The target was an AA1-like domain-containing protein from the fungal order Xylariales.

Target sequence: MRNSQAILKSLLLAATIAGTATALPANQTGIDEPEINAGWTFEAFSDGSCRINIHNAVGNINQPCTALPEQAFSYRFTSTTDPATGASFALNLFSSEGCQNRILTDDGKNGNCNTVLYESYNVVVS

Its binding site combined strands and loops, offering both hydrophobic and charged side chains to a helical minibinder of 87 residues.

Starting binder sequence: NLNLRRAVEVLQEAFREVAEDYREELSEDTRRKIYELADKVTNIDTANKAFKEIIKLLKPELTLEEQRERVKMITAGIEEAYRILAQ

In silico complex, binder last:
């Protein structure tokens, strides 16, 4: 079968030749931007302690502005880092539905439950 | 049921504390509505519904930071109610 060490080295070298993508998290949403070798997960909750889940998303590309089905009071966010470039993802939370009035950015290095009031989010390459 | 009554009292007090802590910032009508919502709490499900309504009432009268602090305080009350009901 495939040699995962050789495939990974070939992918790194193929960044200079012709790329073969290495997939991270299997359940990808639609792809609007070039893929990086990193992934993210996001969970939104309508209570303050991450108990009442109202939205879930995962990806390996950016996420455009997304409104929650109702105002959210907590979240969890994780992001992995592309080992070749150091690139990863950041979550932005906004107090309005249209991603206006950014209230925080989370780099996904701490996947703990965070209490904050928000109505929309995006995920950007950081 | 004694544990249910204790849990409800904790929840109601968390909501009433919002009205008392922000007595000078909140209109009398808003404070009255908060007390009415607190009185309707009978379990955690009704507390979560009241919670969402209280945050809507606070939105025009408090800063986002003040609202976040009240979300944290009420959330702590709900967590205490869960602990009481688990006994």
């Amino acid at each position: 079968m495939r040699n995962s060490q050789a495939i990974l080295k070939s992918l790194l070298l193929a960044a200079t030749i012709a790329g073969t993508a290495t997939a991270l998290p299997a359940n990808q949403t639609g792809i609007d931007e070039p893929e990086i070798n990193a992934g993210w997960t996001f969970e939104a909750f309508s209570d303050g302690s991450c108990r009442i889940n109202i939205h879930n998303a995962v990806g390996n590309i950016n996420q455009p502005c997304t409104a929650l089905p109702e105002q959210a009071f907590s979240y969890r966010f994780t992001s992995t880092t592309d080992p070749a470039t150091g690139a990863s993802f950041a979550l932005n939370l906004f107090s309005s539905e249209g991603c206006q009035n950014r209230i925080l950015t989370d780099d996904g290095k701490n996947g703990n439950c965070n209490t904050v009031l928000y109505e929309s989010y995006n995920v950007v390459v950081s | 049921n004694l544990n249910l009554r204790r849990a409800v009292e904790v929840l109601q007090e968390a909501f009433r504390e919002v009205a008392e802590d922000y007595r000078e910032e909140l209109s009398e009508d808003t404070r009255r509505k908060i007390y009415e919502l607190a009185d309707k709490v009978t379990n955690i499900d009704t507390a979560n519904k009241a919670f969402k309504e209280i945050i809507k009432l606070l939105k025009p009268e408090l800063t986002l930071e003040e609202q976040r602090e009240r979300v944290k305080m009420i959330t702590a009350g709900i967590e205490e109610a869960y602990r009481i009901l688990a006994q």

From binder helix 3, F51, K52 and I55 lay against target F73, while K52 and K59 formed salt bridges with target E70 and E119, respectively. Helix 4 reached from target L117, T115 and F73 to the loop bearing G48, S49 and R51. All structures and binding effects described here came from computational prediction, not laboratory measurement.

## Design 1: T75S and Y82D

Here T75S and Y82D were examined together, and predicted binding was greatly diminished. Binder T75 had rested on target G48 and S49, and binder Y82 on target R51. With both side chains shortened, no reliable bound arrangement emerged, and the pair alone could not show which was responsible.

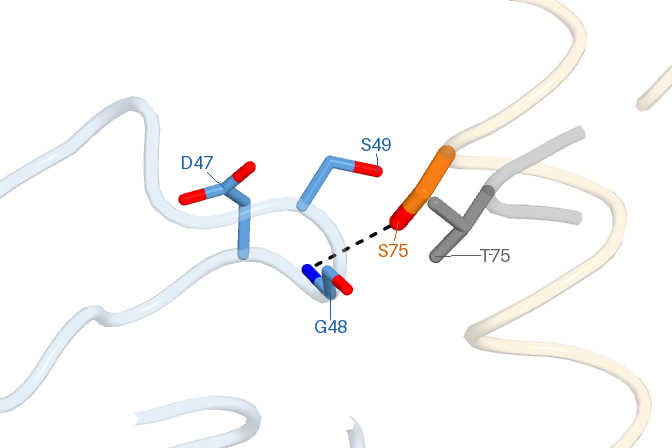
T75S near target D47, G48 and S49, with the old side chain gray, the new one orange and target residues blue. These views use one predicted model apiece and draw its polar contacts as dashes; the text follows the consensus of the predictions, so the two can differ.

## Design 2: T75Q

Upon the replacement T75Q, the complex was predicted to form far less readily. Threonine had sat against target G48 and S49, and the variant could not be placed with confidence. Because glycine lets a helix approach closely, the longer glutamine may have lacked room.

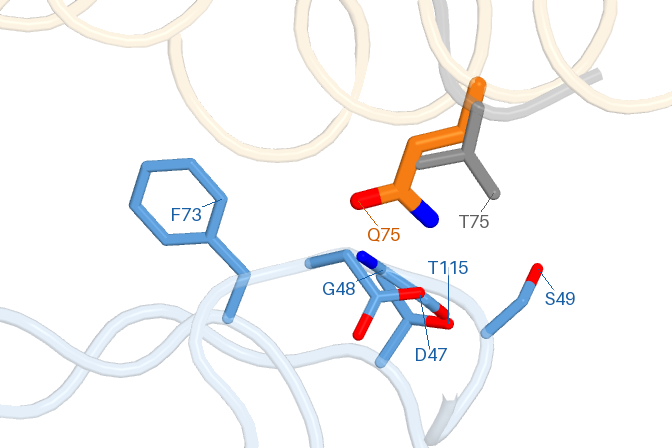
T75Q, overlaid on the earlier pose, near target G48, S49 and F73.

## Design 3: V71A

With V71A, the binder's modelled hold loosened sharply. Valine on helix 4 had touched both target F73 and L117, and with alanine no dependable pose was found. Removing two methyl groups probably left this hydrophobic patch poorly covered.

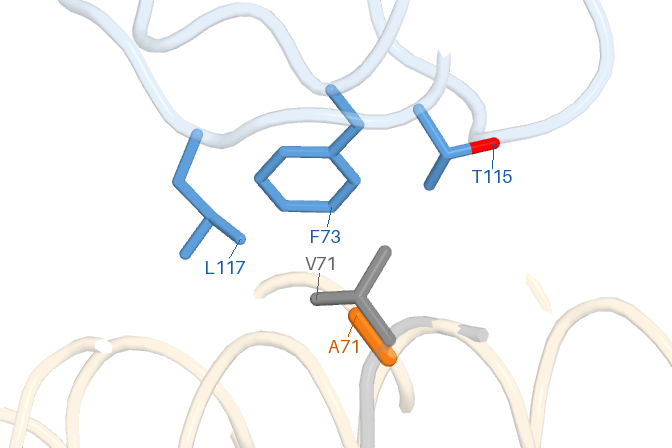
V71A, overlaid on the earlier pose, beside target F73, T115 and L117.

## Design 4: Y82D

Here Y82D was examined alone, and it greatly diminished predicted binding. Tyrosine had lain against target R51, whereas the variant had no clear docking position. Aspartate could in principle pair with arginine, but it probably lacked the ring's reach and broad surface. This replacement could by itself account for the outcome of design 1.

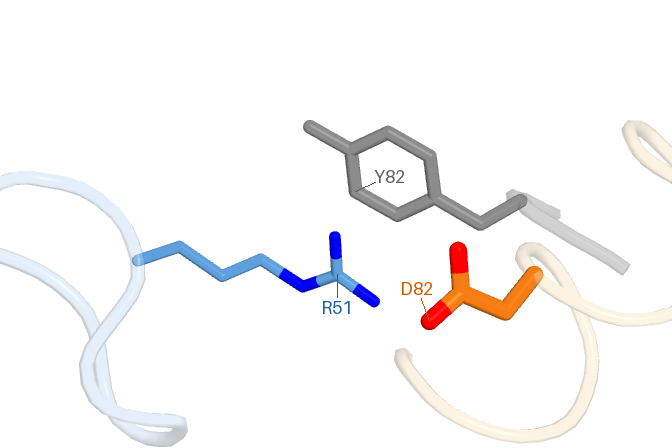
Y82D, overlaid on the earlier pose, beside target R51.

## Design 5: R70V

Upon R70V, the modelled complex formed more readily, and this variant replaced the start as the working design. Neither arginine nor valine at this helix 4 position kept steady contact with the target. Elsewhere, binder R68, K72 and T75 lost their packing against target L117, T115 and S49, respectively. The contacts did not explain the gain.

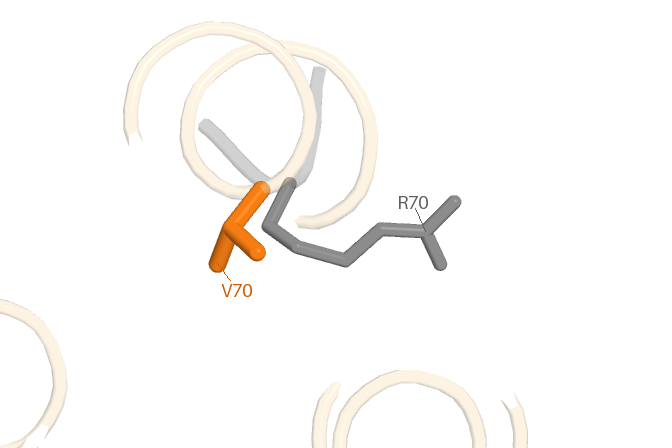
R70V on the binder, with no target residue close enough to be drawn.

## Design 6: F51M and Q67M

With F51M and Q67M, the predicted hold became much looser. In the working design, binder F51 met target F73 and binder Q67 met target L117; the variant's placement was uncertain. Exchanging a rigid aromatic ring for flexible methionine may have been costly, but neither replacement was tested separately.

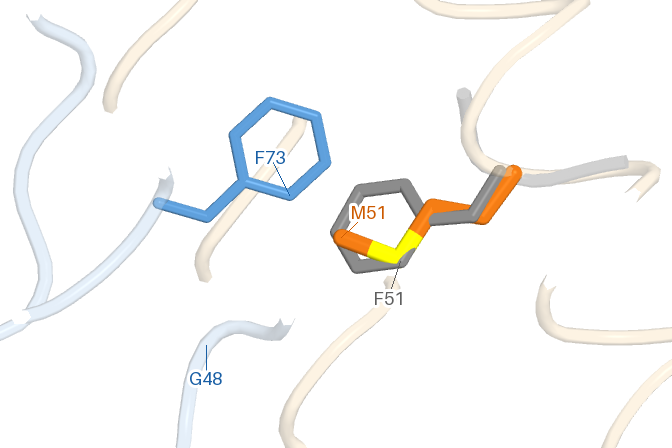
F51M, overlaid on the earlier pose, near target G48 and F73.

## Design 7: I55L

Here I55L was examined, and computed binding fell steeply. Isoleucine on helix 3 had contacted target F73 and L117, while leucine yielded no trustworthy complex. The two are equal in size but branch at different carbons, which suggested that shape mattered here as well as hydrophobicity.

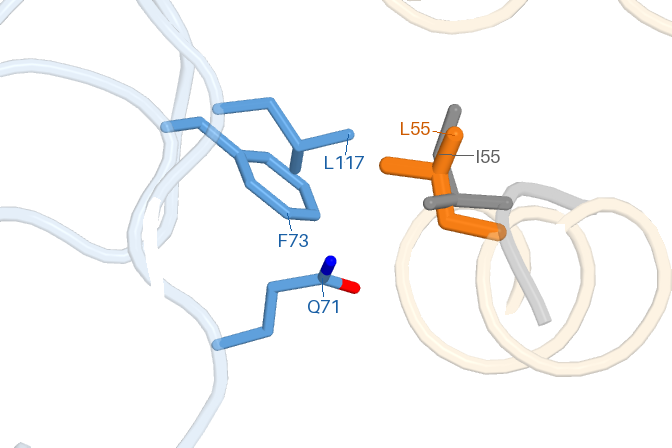
I55L beside target Q71, F73 and L117.

## Design 8: K59T

Upon K59T, the complex was expected to form much less readily. Lysine had made a salt bridge with E119 on a target strand. Threonine, short and uncharged, could not supply one, which plausibly explained why the binder no longer had a well-defined pose.

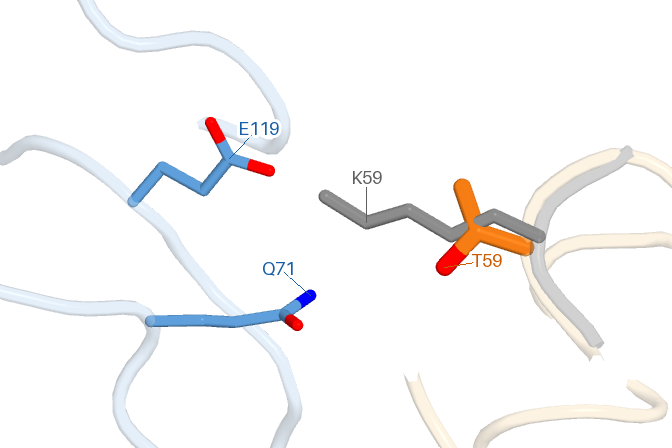
K59T, overlaid on the earlier pose, near target Q71 and E119.

## Design 9: T75I and E79W

With T75I and E79W, the modelled grip weakened greatly. Binder T75 had touched target G48, while binder E79 had hydrogen-bonded to target S49 and formed a salt bridge with R51. No convincing pose remained. Added bulk against the loop, the lost charge, or both could have been responsible.

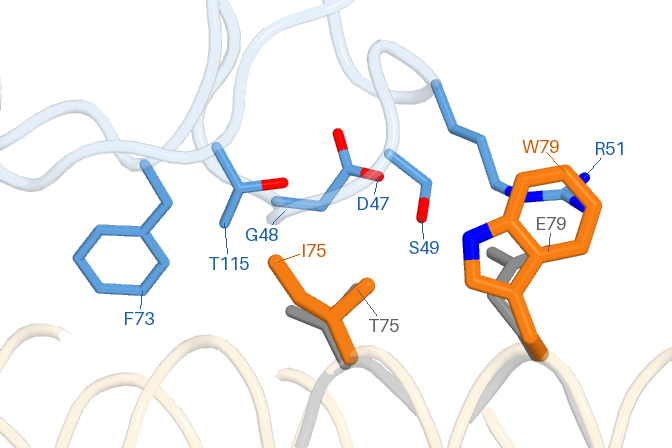
E79W and T75I, overlaid on the earlier pose, near target G48, S49 and R51.

## Design 10: F51V and I55H

Here F51V and I55H were examined, and predicted binding was much reduced. Binder V51 still touched target F73, but H55 kept only L117 of isoleucine's two partners. Binder K52 gained a hydrogen bond to the target Q71 backbone, and binder T75 gained contact with target T115. However, binder N48 lost its contact with target I52, and binder K59 its salt bridge. Thinner packing around F73 may have disturbed the surrounding interface, though the two replacements' effects could not be separated.

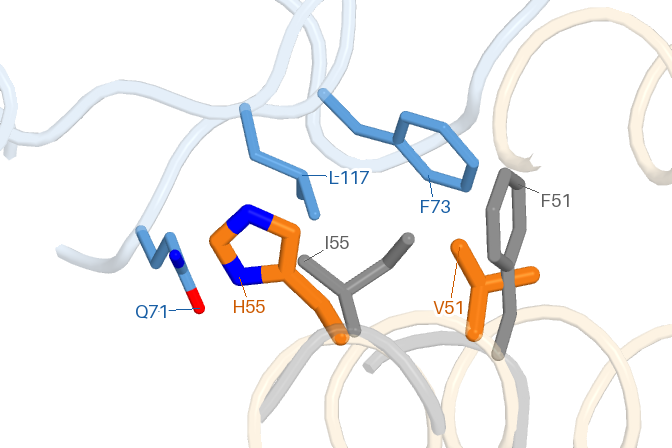
I55H and F51V near target Q71, F73 and L117, with the old binder overlaid on the new pose.

## Design 11: R68Q and T75S

Upon R68Q and T75S, the predicted complex formed more readily, and both joined R70V in the working design. Binder R68 had only grazed target T115, V116 and L117, whereas glutamine nestled against L117 and hydrogen-bonded to its backbone. Binder S75 preserved the contact with target G48. The new hydrogen bond was a plausible source of the gain, but neither replacement was isolated. Serine's acceptability here also pointed toward Y82D as the problem in design 1.

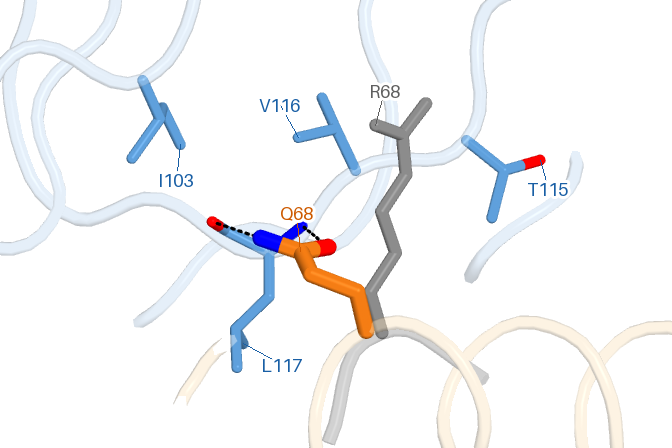
R68Q beside target I103, T115, V116 and L117.

## Design 12: Q68D

With Q68D, the computed hold loosened greatly. Aspartate retained a hydrogen bond to the target L117 backbone but lost the packing against that residue. The binder shifted, and its Q67 also lost contact with L117. A hydrogen bond alone thus seemed insufficient, and glutamine's extra length or neutrality probably mattered.

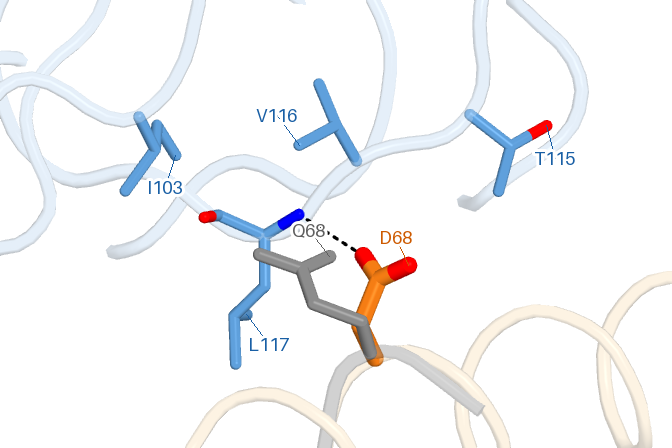
Q68D beside target I103, T115, V116 and L117.

## Design 13: V71M and E79R

Here V71M and E79R were examined, and modelled binding was severely diminished. Binder V71 had fitted against target F73 and L117, and binder E79 had engaged target S49 and R51; the variant could not be docked reliably. Methionine may have crowded the patch. Arginine removed a negative charge near target D47 but may have been repelled by R51. Either replacement could have dominated.

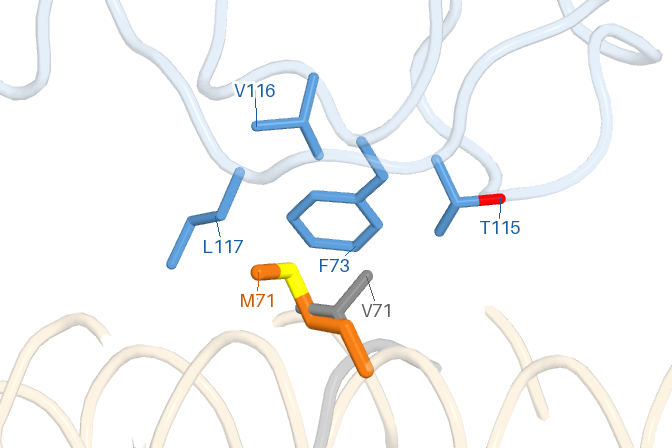
V71M, overlaid on the earlier pose, near target F73, T115 and L117.

## Design 14: K59R and L64T

Upon K59R and L64T, the complex was predicted to assemble far less readily. Binder K59 had paired with target E119, and binder L64 had leaned on target S95; afterward the binding mode was unresolved. Since arginine kept the positive charge, its different geometry or the loss of leucine's hydrophobic surface may have been the cause.

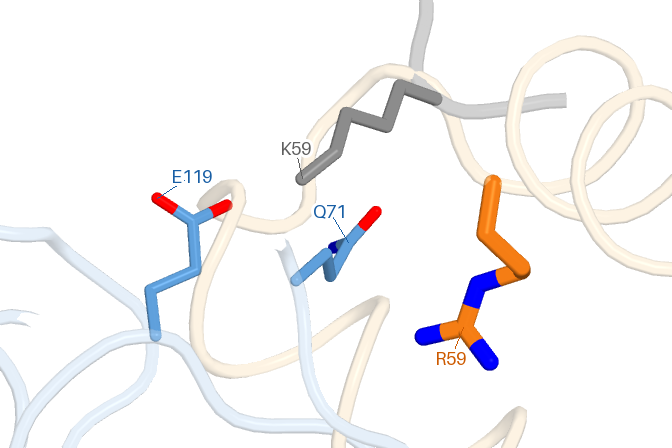
K59R, overlaid on the earlier pose, near target Q71 and E119.

## Design 15: K59L

With K59L, the expected hold slackened drastically. Leucine offered hydrocarbon but no charge to continue the salt bridge with target E119, and no credible pose resulted. Together with K59T, this suggested that the position needed lysine's charged tip.

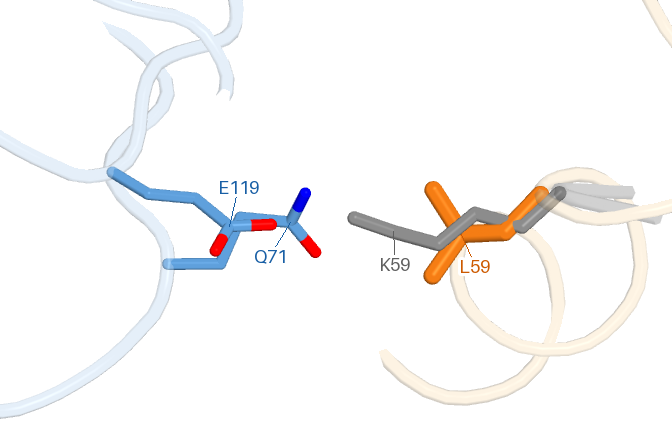
K59L, overlaid on the earlier pose, near target Q71 and E119.

## Design 16: F51Y

Here F51Y was examined, and predicted binding dropped sharply. Like phenylalanine, tyrosine lay against target F73. Binder K52 gained a hydrogen bond to target S46 and binder K72 touched target T115, while binder Q67 parted from target L117. These contacts did not readily explain so large a loss, although burying the added hydroxyl may have been costly.

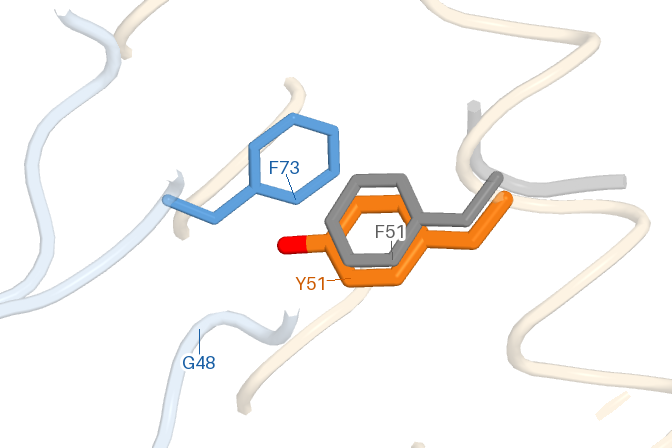
F51Y beside target G48 and F73.

## What the predictions favored

The best overall was design 11, carrying R68Q, R70V and T75S. Its interface was confidently modelled, and its predicted binding was far better than that of the start.

Final binder sequence: NLNLRRAVEVLQEAFREVAEDYREELSEDTRRKIYELADKVTNIDTANKAFKEIIKLLKPELTLEEQQEVVKMISAGIEEAYRILAQ

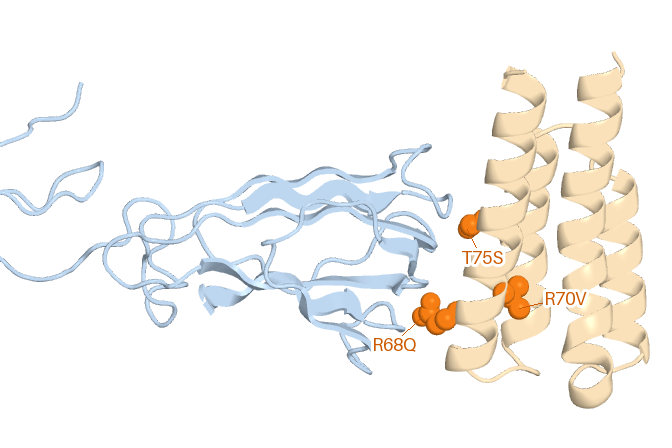
The whole final complex, with the target pale blue, the binder pale orange and side chains that differ from the start as orange spheres.

The predictions favored a closely fitted hydrophobic center, with binder F51, I55 and V71 covering target F73 and L117. Around it lay complementary charges: binder K52, K59 and E79 paired with target E70, E119 and R51, respectively, although only K59 was varied alone. Along helix 4, the preferred combination was glutamine at 68 to pack against target L117 and bond to its backbone, valine at 70 without direct contact, a small serine or threonine at 75 against target G48, and tyrosine at 82 against target R51.

The changes to avoid, according to the predictions, were reshaping the hydrophobic center even conservatively, removing lysine at binder position 59, adding bulk at 75, and placing aspartate at 68 or 82.